Q: How does a binder grip a surface where greasy strand residues lie among lysines and an arginine? The target is a TonB C-terminal domain-containing protein from Flavobacterium.

Target: MKKLIALLLLFYATGAFSQSVATDVDNTIYDISVLDVKPSFSEGQEKLNFYINENGFAAQPKEKRNAKCFALFVVEKDGSLTDIKILGKSKVDARKSEGLIAMLQSLPKWNPGKRNGQQVRVLYVLPLGN

Starting 84-residue minibinder: MSKKEEEKEERREELEWFLELIENAEKSSRPKDDAKYLAQIVVFLQPKTSRLYKFAKFIQKASPSEILKDLAEFKKLVKEDLKQ

Co-folded model of the target and the binder:
């Protein structure tokens, strides 16, 4: 009886409420290392690199260690980006950072990450070179 | 400057940056939140065999109540690597 009621509540509870026994709303933000499918920009890496360059940053360096700064953001279950932060090894121009953030927010939605066949929230690291 | 000297200087600059990120997280109004970003940077840049990688993975799971203690230990590890 309680089990059946919990399943019915999960059916009516869309979004973060879709779980049994009310204990497993998965709001966890996952690391890319534990995913079955990594998030990706829906229009492909080359087009993402173009937008990065248009905002005054060098696109992903060949070696991660050559990155001058990093954009970190959450790729949500629906592919939207939240909590965008720019962290740099040296001072990053505030206008340049704001421009990159605005560009990232304006992009088409990303393909979300997946874990165990389920779309999950992922903390994504985008290295920027030069 | 030789390639070896460049690599050593790049490592030193990287470690100094990690130290800055840790110190910024310690001073933050939200140390656990800022520690998450710094830990992700370290995990991204360090090999999985590195003690810095392993401690960053631990930081990702640290509780908010323990985070300042854990950041202090992380800072100690980075400073030890800087001495080499």
């Amino acid at each position: 009886m309680k089990k059946l009621i919990a399943l019915l509540l999960l059916f009516y509870a869309t979004g973060a409420f879709s779980q049994s026994v009310a204990t497993d709303v998965d709001n966890t933000i996952y690391d890319i290392s534990v995913l079955d499918v990594k998030p990706s920009f829906s229009e492909g890496q080359e087009k993402l690199n173009f937008y990065i360059n248009e905002n005054g940053f060098a696109a992903q360096p060949k070696e991660k260690r050559n990155a001058k700064c990093f954009a970190l953001f959450v790729v949500e279950k629906d592919g939207s980006l939240t909590d965008i932060k720019i962290l740099g090894k040296s001072k990053v121009d505030a206008r340049k950072s704001e421009g990159l953030i605005a560009m990232l927010q304006s992009l088409p939605k990303w393909n979300p990450g997946k874990r165990n066949g389920q779309q999950v929230r992922v903390l994504y690291v985008l290295p920027l070179g030069n | 400057m030789s390639k070896k000297e460049e690599e050593k200087e790049e490592r030193r600059e990287e470690l100094e940056w990690f130290l800055e990120l840790i110190e910024n997280a310690e001073k933050s109004s939200r140390p656990k939140d800022d520690a998450k970003y710094l830990a992700q940077i370290v995990v991204f840049l360090q090999p999985k065999t590195s003690r810095l990688y392993k401690f960053a993975k631990f930081i990702q799971k640290a509780s908010p109540s323990e985070i300042l203690k854990d950041l202090a230990e992380f800072k100690k590890l980075v400073k030890e690597d800087l001495k080499q």

A: It must cover the nonpolar patch while accommodating the charges nearby. Every structure and binding effect here, however plausible, is computed rather than measured. Substitutions are always in the binder, and their contact partners belong to the target.

Q: Do glutamate 9 to lysine, glutamate 14 to asparagine and phenylalanine 44 to tyrosine sacrifice binding strength? Glu9 has no steady partner, Glu14 pairs with Arg65, and Phe44 packs against Lys64, Phe70, Val125 and Pro127.

A: No, predicted strength improves, making this the working design. The binder shifts, Asn14 hydrogen-bonds to Lys89, and Tyr44 trades Val125 for Ala67. Binder Tyr37 gains a hydrogen bond to Phe73's backbone. The new fit may help, but no single substitution can claim credit.

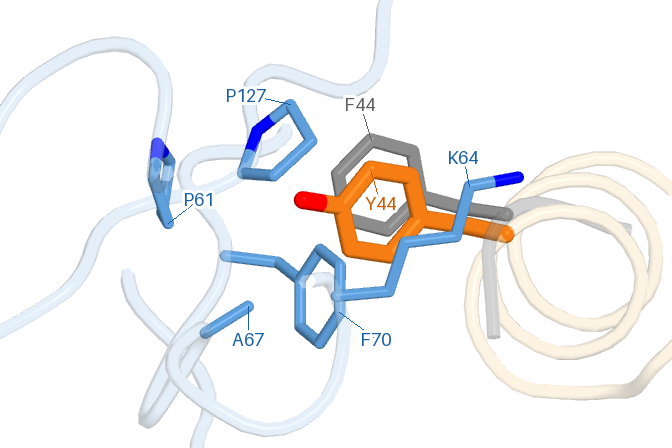
Phenylalanine 44 to tyrosine near Lys64, Phe70 and Pro127, with the old binder overlaid on the new pose: old side chain gray, new orange, target blue. In every panel, a dashed line is a polar contact in that particular model; the text counts only contacts that most of the models share.

Q: How do tyrosine 37 to glutamine and tyrosine 44 to alanine affect recognition? Besides that bond, Tyr37 covers Leu72, Leu123 and Val125; Tyr44 meets Lys64, Ala67, Phe70 and Pro127.

A: Predicted recognition suffers greatly. Gln37 bonds to Lys85 instead of Phe73, and Ala44 reaches only Phe70. Removing both rings probably leaves too little nonpolar surface buried.

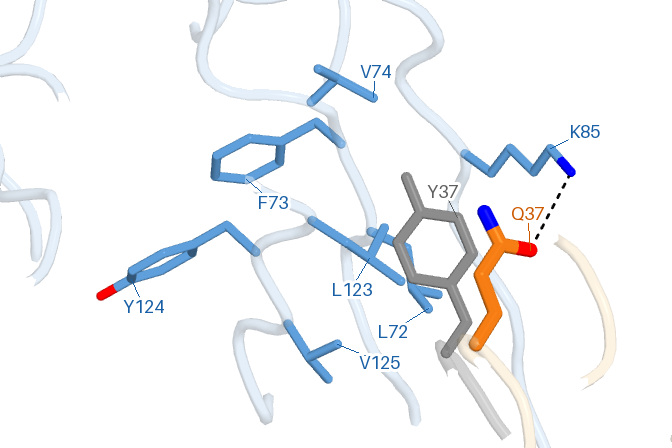
Tyrosine 37 to glutamine near Leu72, Phe73 and Lys85.

Q: Should I expect glutamine 46 to methionine, at a loop position without steady contacts, to change binding?

A: Yes, for the better in the model, and it is kept. Met46 hydrogen-bonds to Arg65 through its backbone. Glutamine has the same backbone, so the benefit may come from how the loop settles.

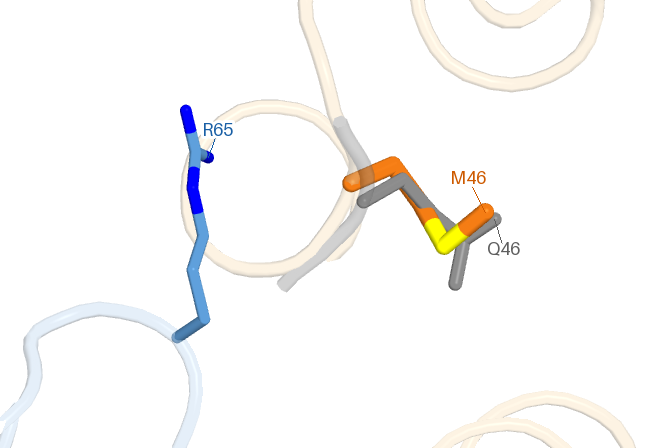
Glutamine 46 to methionine beside Arg65.

Q: Classify the effect on binding of tyrosine 44 to leucine with lysine 48 to proline. Tyr44 retains its packing and has a backbone bond to Arg65; Lys48 has no steady partner.

A: Increased, by prediction, so both join the working design. Leu44 packs against Lys64, Phe70 and Pro127, while Pro48 makes no lasting contact. Leucine may fit more comfortably, or proline may stiffen the loop.

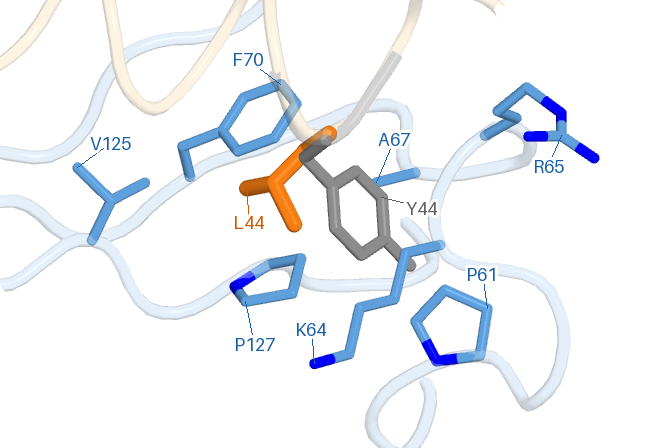
Tyrosine 44 to leucine near Lys64, Phe70 and Pro127.

Q: Would leucine 45 to tyrosine and proline 47 to glutamine compromise the hold? Leu45 rests against Arg65, Phe70 and Lys89; Pro47 grazes Arg65.

A: Yes, the predicted hold weakens sharply. Tyr45 keeps Phe70 and bonds to Ala67's backbone but loses the other two partners, while Gln47 still grazes Arg65. The ring may fit poorly, or the loop may miss its proline.

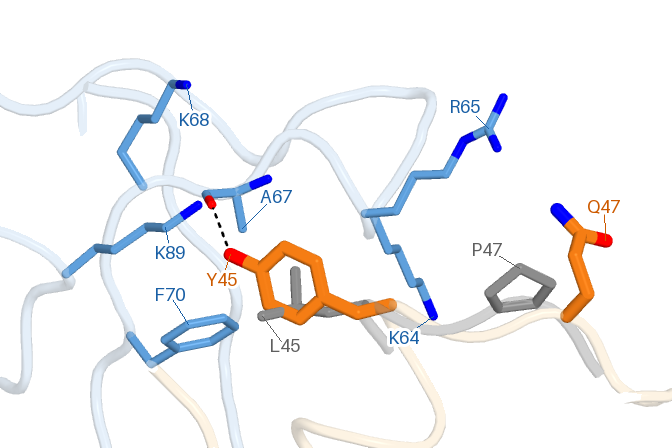
Leucine 45 to tyrosine and proline 47 to glutamine near Arg65, Ala67 and Phe70.

Q: Do glutamate 10 to asparagine and tyrosine 37 to lysine sacrifice strength? Glu10 pairs with Lys89, and Tyr37 lies against Leu72, Phe73 and Leu123.

A: Yes, predicted strength falls steeply. Asn10 bonds to Lys89 and Arg65's backbone. Lys37 forms a salt bridge with Asp83 but loses the Phe73 bond and approaches positively charged Lys85, probably a poor exchange.

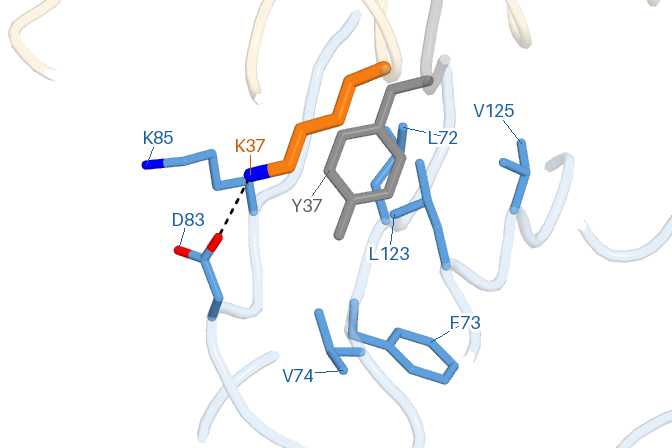
Tyrosine 37 to lysine near Phe73, Asp83 and Lys85.

Q: What do tryptophan 17 to phenylalanine and isoleucine 22 to threonine do to recognition? Trp17 covers Phe70, Leu87, Gly88 and Lys89; Ile22 has no steady partner.

A: Predicted recognition improves, and both carry forward. Phe17 keeps all those partners except Leu87, and Thr22 finds none. A smaller ring apparently suffices, though the contacts don't explain the gain.

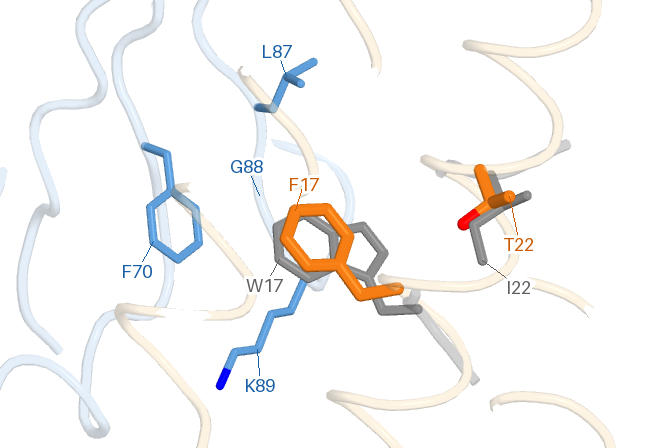
Tryptophan 17 to phenylalanine and isoleucine 22 to threonine, with target Phe70, Leu87, Gly88 and Lys89.

Q: Should tyrosine 37 to glutamate and leucine 45 to histidine leave binding intact? Tyr37 still bonds to Phe73 amid its nonpolar partners, and Leu45 meets Arg65, Phe70 and Lys89.

A: No, modelled binding becomes much worse. Glu37 pairs with Lys85 but loses Phe73 and Val125. His45 keeps leucine's partners and adds hydrogen bonds. Polar groups shed water to make such bonds, which may cost more than it returns here.

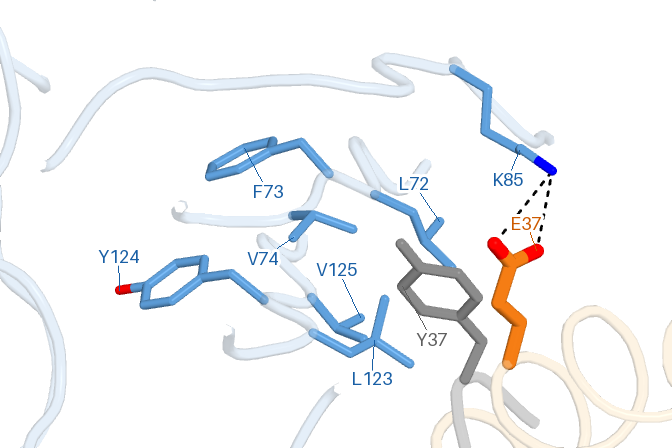
Tyrosine 37 to glutamate near Leu72, Phe73 and Lys85.

Q: Classify arginine 11 to leucine with leucine 44 to phenylalanine. Arg11 has no steady partner; Leu44 now touches Lys64, Phe70, Val125 and Pro127.

A: Predicted binding is greatly decreased. Leu11 gains no partner, Phe44 loses Lys64, and the binder shifts, breaking its Tyr37 bond to Phe73. The rigid ring may suit this arrangement less well than leucine.

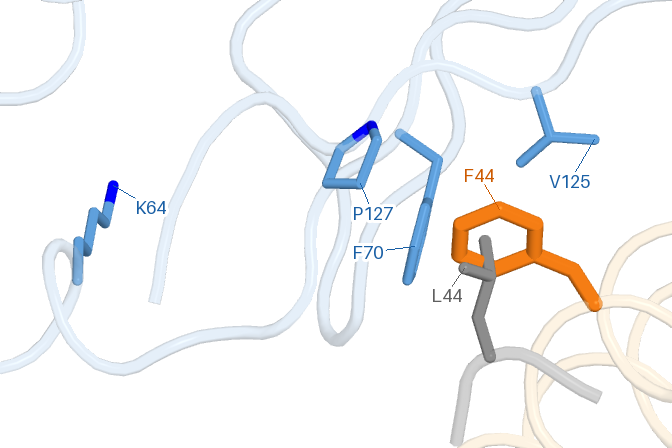
Leucine 44 to phenylalanine among Lys64, Phe70, Val125 and Pro127.

Q: Would glutamate 6 to arginine and glutamate 23 to lysine, both without steady contacts, compromise the hold?

A: Unlikely; the predicted hold stays about the same, and neither is kept. The new residues also lack partners, which probably explains why reversing their charges matters little.

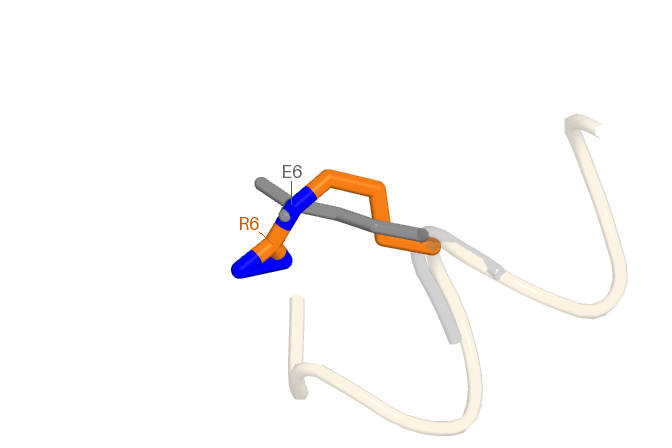
Glutamate 6 to arginine, with no target residue close enough to draw.

Q: Do isoleucine 41 to tyrosine and leucine 45 to tryptophan sacrifice strength? Ile41 touches Phe70 and Val125; Leu45 adjoins Phe70 too.

A: Yes, heavily, by prediction. No reliable bound arrangement emerges, so new contacts are unknown. Two larger rings may overcrowd the space around Phe70.

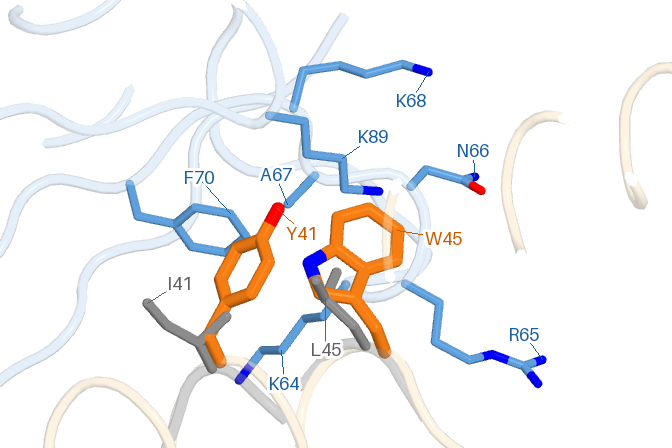
Leucine 45 to tryptophan and isoleucine 41 to tyrosine, overlaid on the earlier pose near Arg65, Phe70 and Lys89.

Q: How is recognition affected by serine 29 to glutamate, leucine 44 to phenylalanine and leucine 68 to glutamine? Only Leu44 has steady contacts, around Phe70.

A: Predicted recognition suffers badly. Glu29 and Gln68 find no partners, while Phe44 loses Lys64. The binder shifts and its Asp33 and Lys36 leave Leu123, possibly to accommodate the ring.

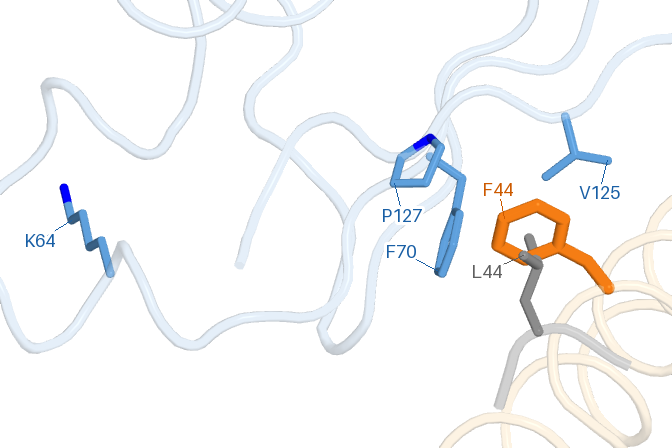
Leucine 44 to phenylalanine near Lys64, Phe70 and Val125.

Q: Should glutamate 10 to aspartate and proline 47 to lysine change binding? Glu10 now just brushes Lys68, and Pro47 brushes Arg65.

A: They leave predicted binding essentially intact and are not adopted. Asp10 has no steady partner and Lys47 still brushes Arg65, suggesting that both positions are peripheral.

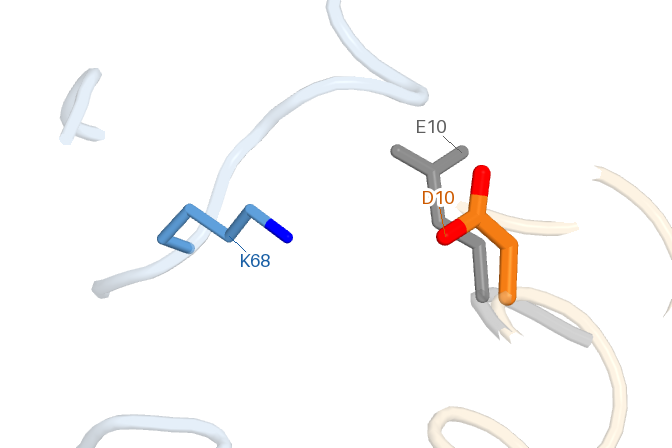
Glutamate 10 to aspartate near Lys68.

Q: Classify glutamate 10 to arginine with isoleucine 41 to leucine. Glu10 skims Lys68, and Ile41 packs against Phe70 and Val125.

A: Decreased, in the model. Arg10 skims Asn66 and Lys89, while Leu41 keeps both partners. The contacts settle little: either positive charge near target lysines or altered branching could be responsible.

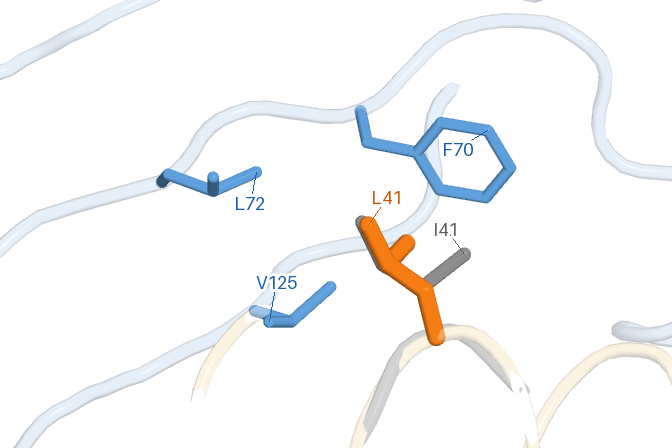
Isoleucine 41 to leucine near Phe70, Leu72 and Val125.

Q: Would glutamate 20 to lysine, lysine 32 to tyrosine and leucine 44 to phenylalanine compromise the hold? Only Leu44 has steady partners, including Lys64 and Val125.

A: Yes, the predicted hold loosens. Lys20 bonds to Gly88's backbone and Tyr32 finds no partner. Phe44 trades Val125 for Ala67, and binder Tyr37 also loses Val125, so poorer packing there may contribute.

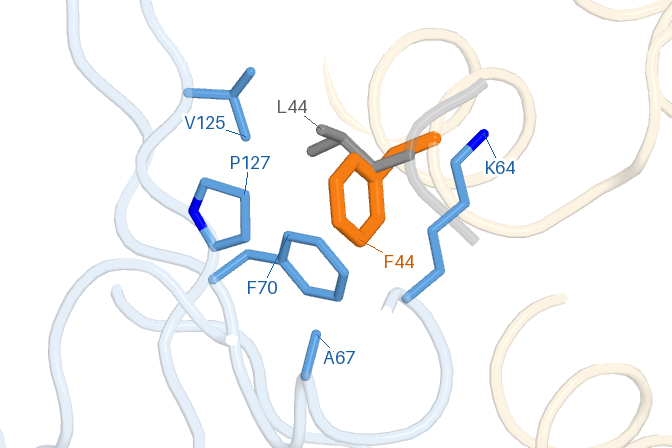
Leucine 44 to phenylalanine near Ala67, Phe70 and Val125.

Q: Do lysine 32 to tyrosine and leucine 44 to phenylalanine sacrifice strength by themselves, starting from the same contacts?

A: Yes, predicted strength drops far below the working design's. Tyr32 remains unpartnered, Phe44 loses Lys64, and the binder shifts. The previous mutant differs only by Lys20, which therefore seems to soften the loss. Phe44 recurs in these setbacks, though it never appears alone.

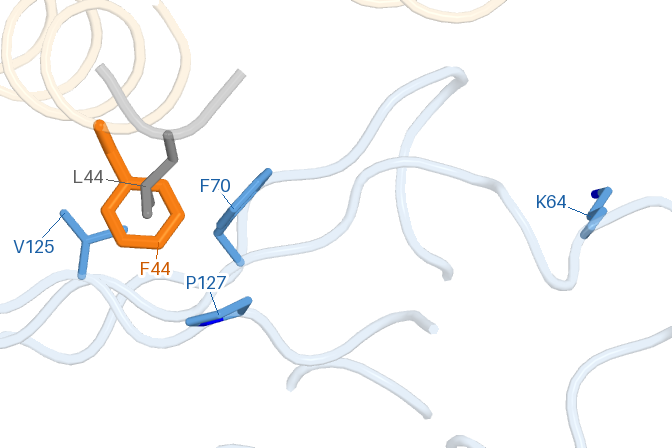
Leucine 44 to phenylalanine beside Lys64, Phe70 and Pro127.

Q: What happens to recognition with leucine 21 to alanine, glutamine 40 to methionine and leucine 44 to glutamine? Leu21 grazes Leu87, Gln40 bonds to Asp31 and the backbones of Leu123 and Val125, and Leu44 sits against Phe70.

A: Predicted recognition suffers severely, with no trustworthy pose. Methionine cannot reproduce glutamine's hydrogen bonds, and Gln44 puts a polar group where leucine meets a greasy surface; either could matter.

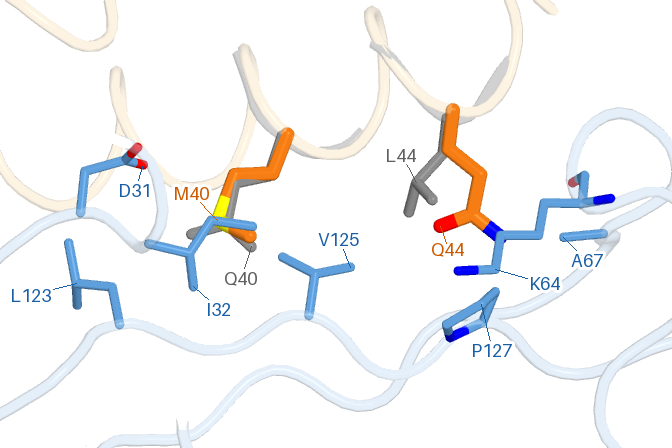
Leucine 44 to glutamine and glutamine 40 to methionine, overlaid on the earlier pose near Asp31, Leu123 and Val125.

Q: Which design comes out best overall?

A: The working design, carrying Lys9, Asn14, Phe17, Thr22, Leu44, Met46 and Pro48. It is predicted to bind far better than the start, with a confidently modelled interface.

Final sequence: MSKKEEEKKERRENLEFFLELTENAEKSSRPKDDAKYLAQIVVLLMPPTSRLYKFAKFIQKASPSEILKDLAEFKKLVKEDLKQ

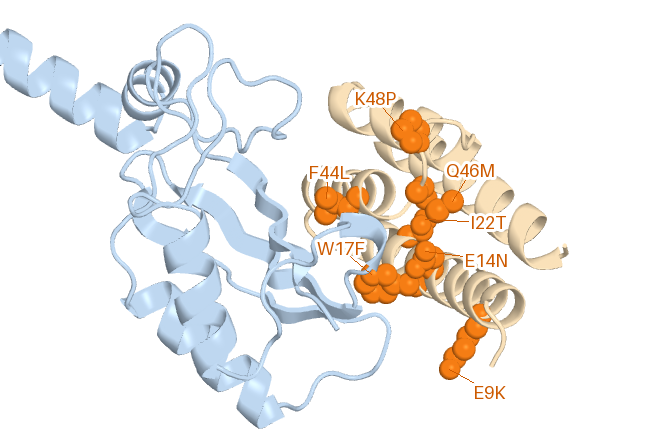
The final complex, target pale blue and binder pale orange, with side chains that differ from the start as orange spheres.

Q: What does this target want from a binder?

A: The predictions favor moderately sized nonpolar side chains around target Phe70: the binder's Phe17, Ile41, Leu44 and Leu45. They favor Tyr37, which combines nonpolar packing with a bond to the target's backbone, and Gln40, whose amide can bond along a neighboring strand. At the edges, binder Asn14 meets Lys89, Gln60 meets Asp31, and Met46 helps in the loop.

Although most substitutions come in groups, the predictions argue against larger rings at binder positions 41 and 45, against phenylalanine, alanine or glutamine in place of Leu44, and against trading Tyr37 for a salt bridge.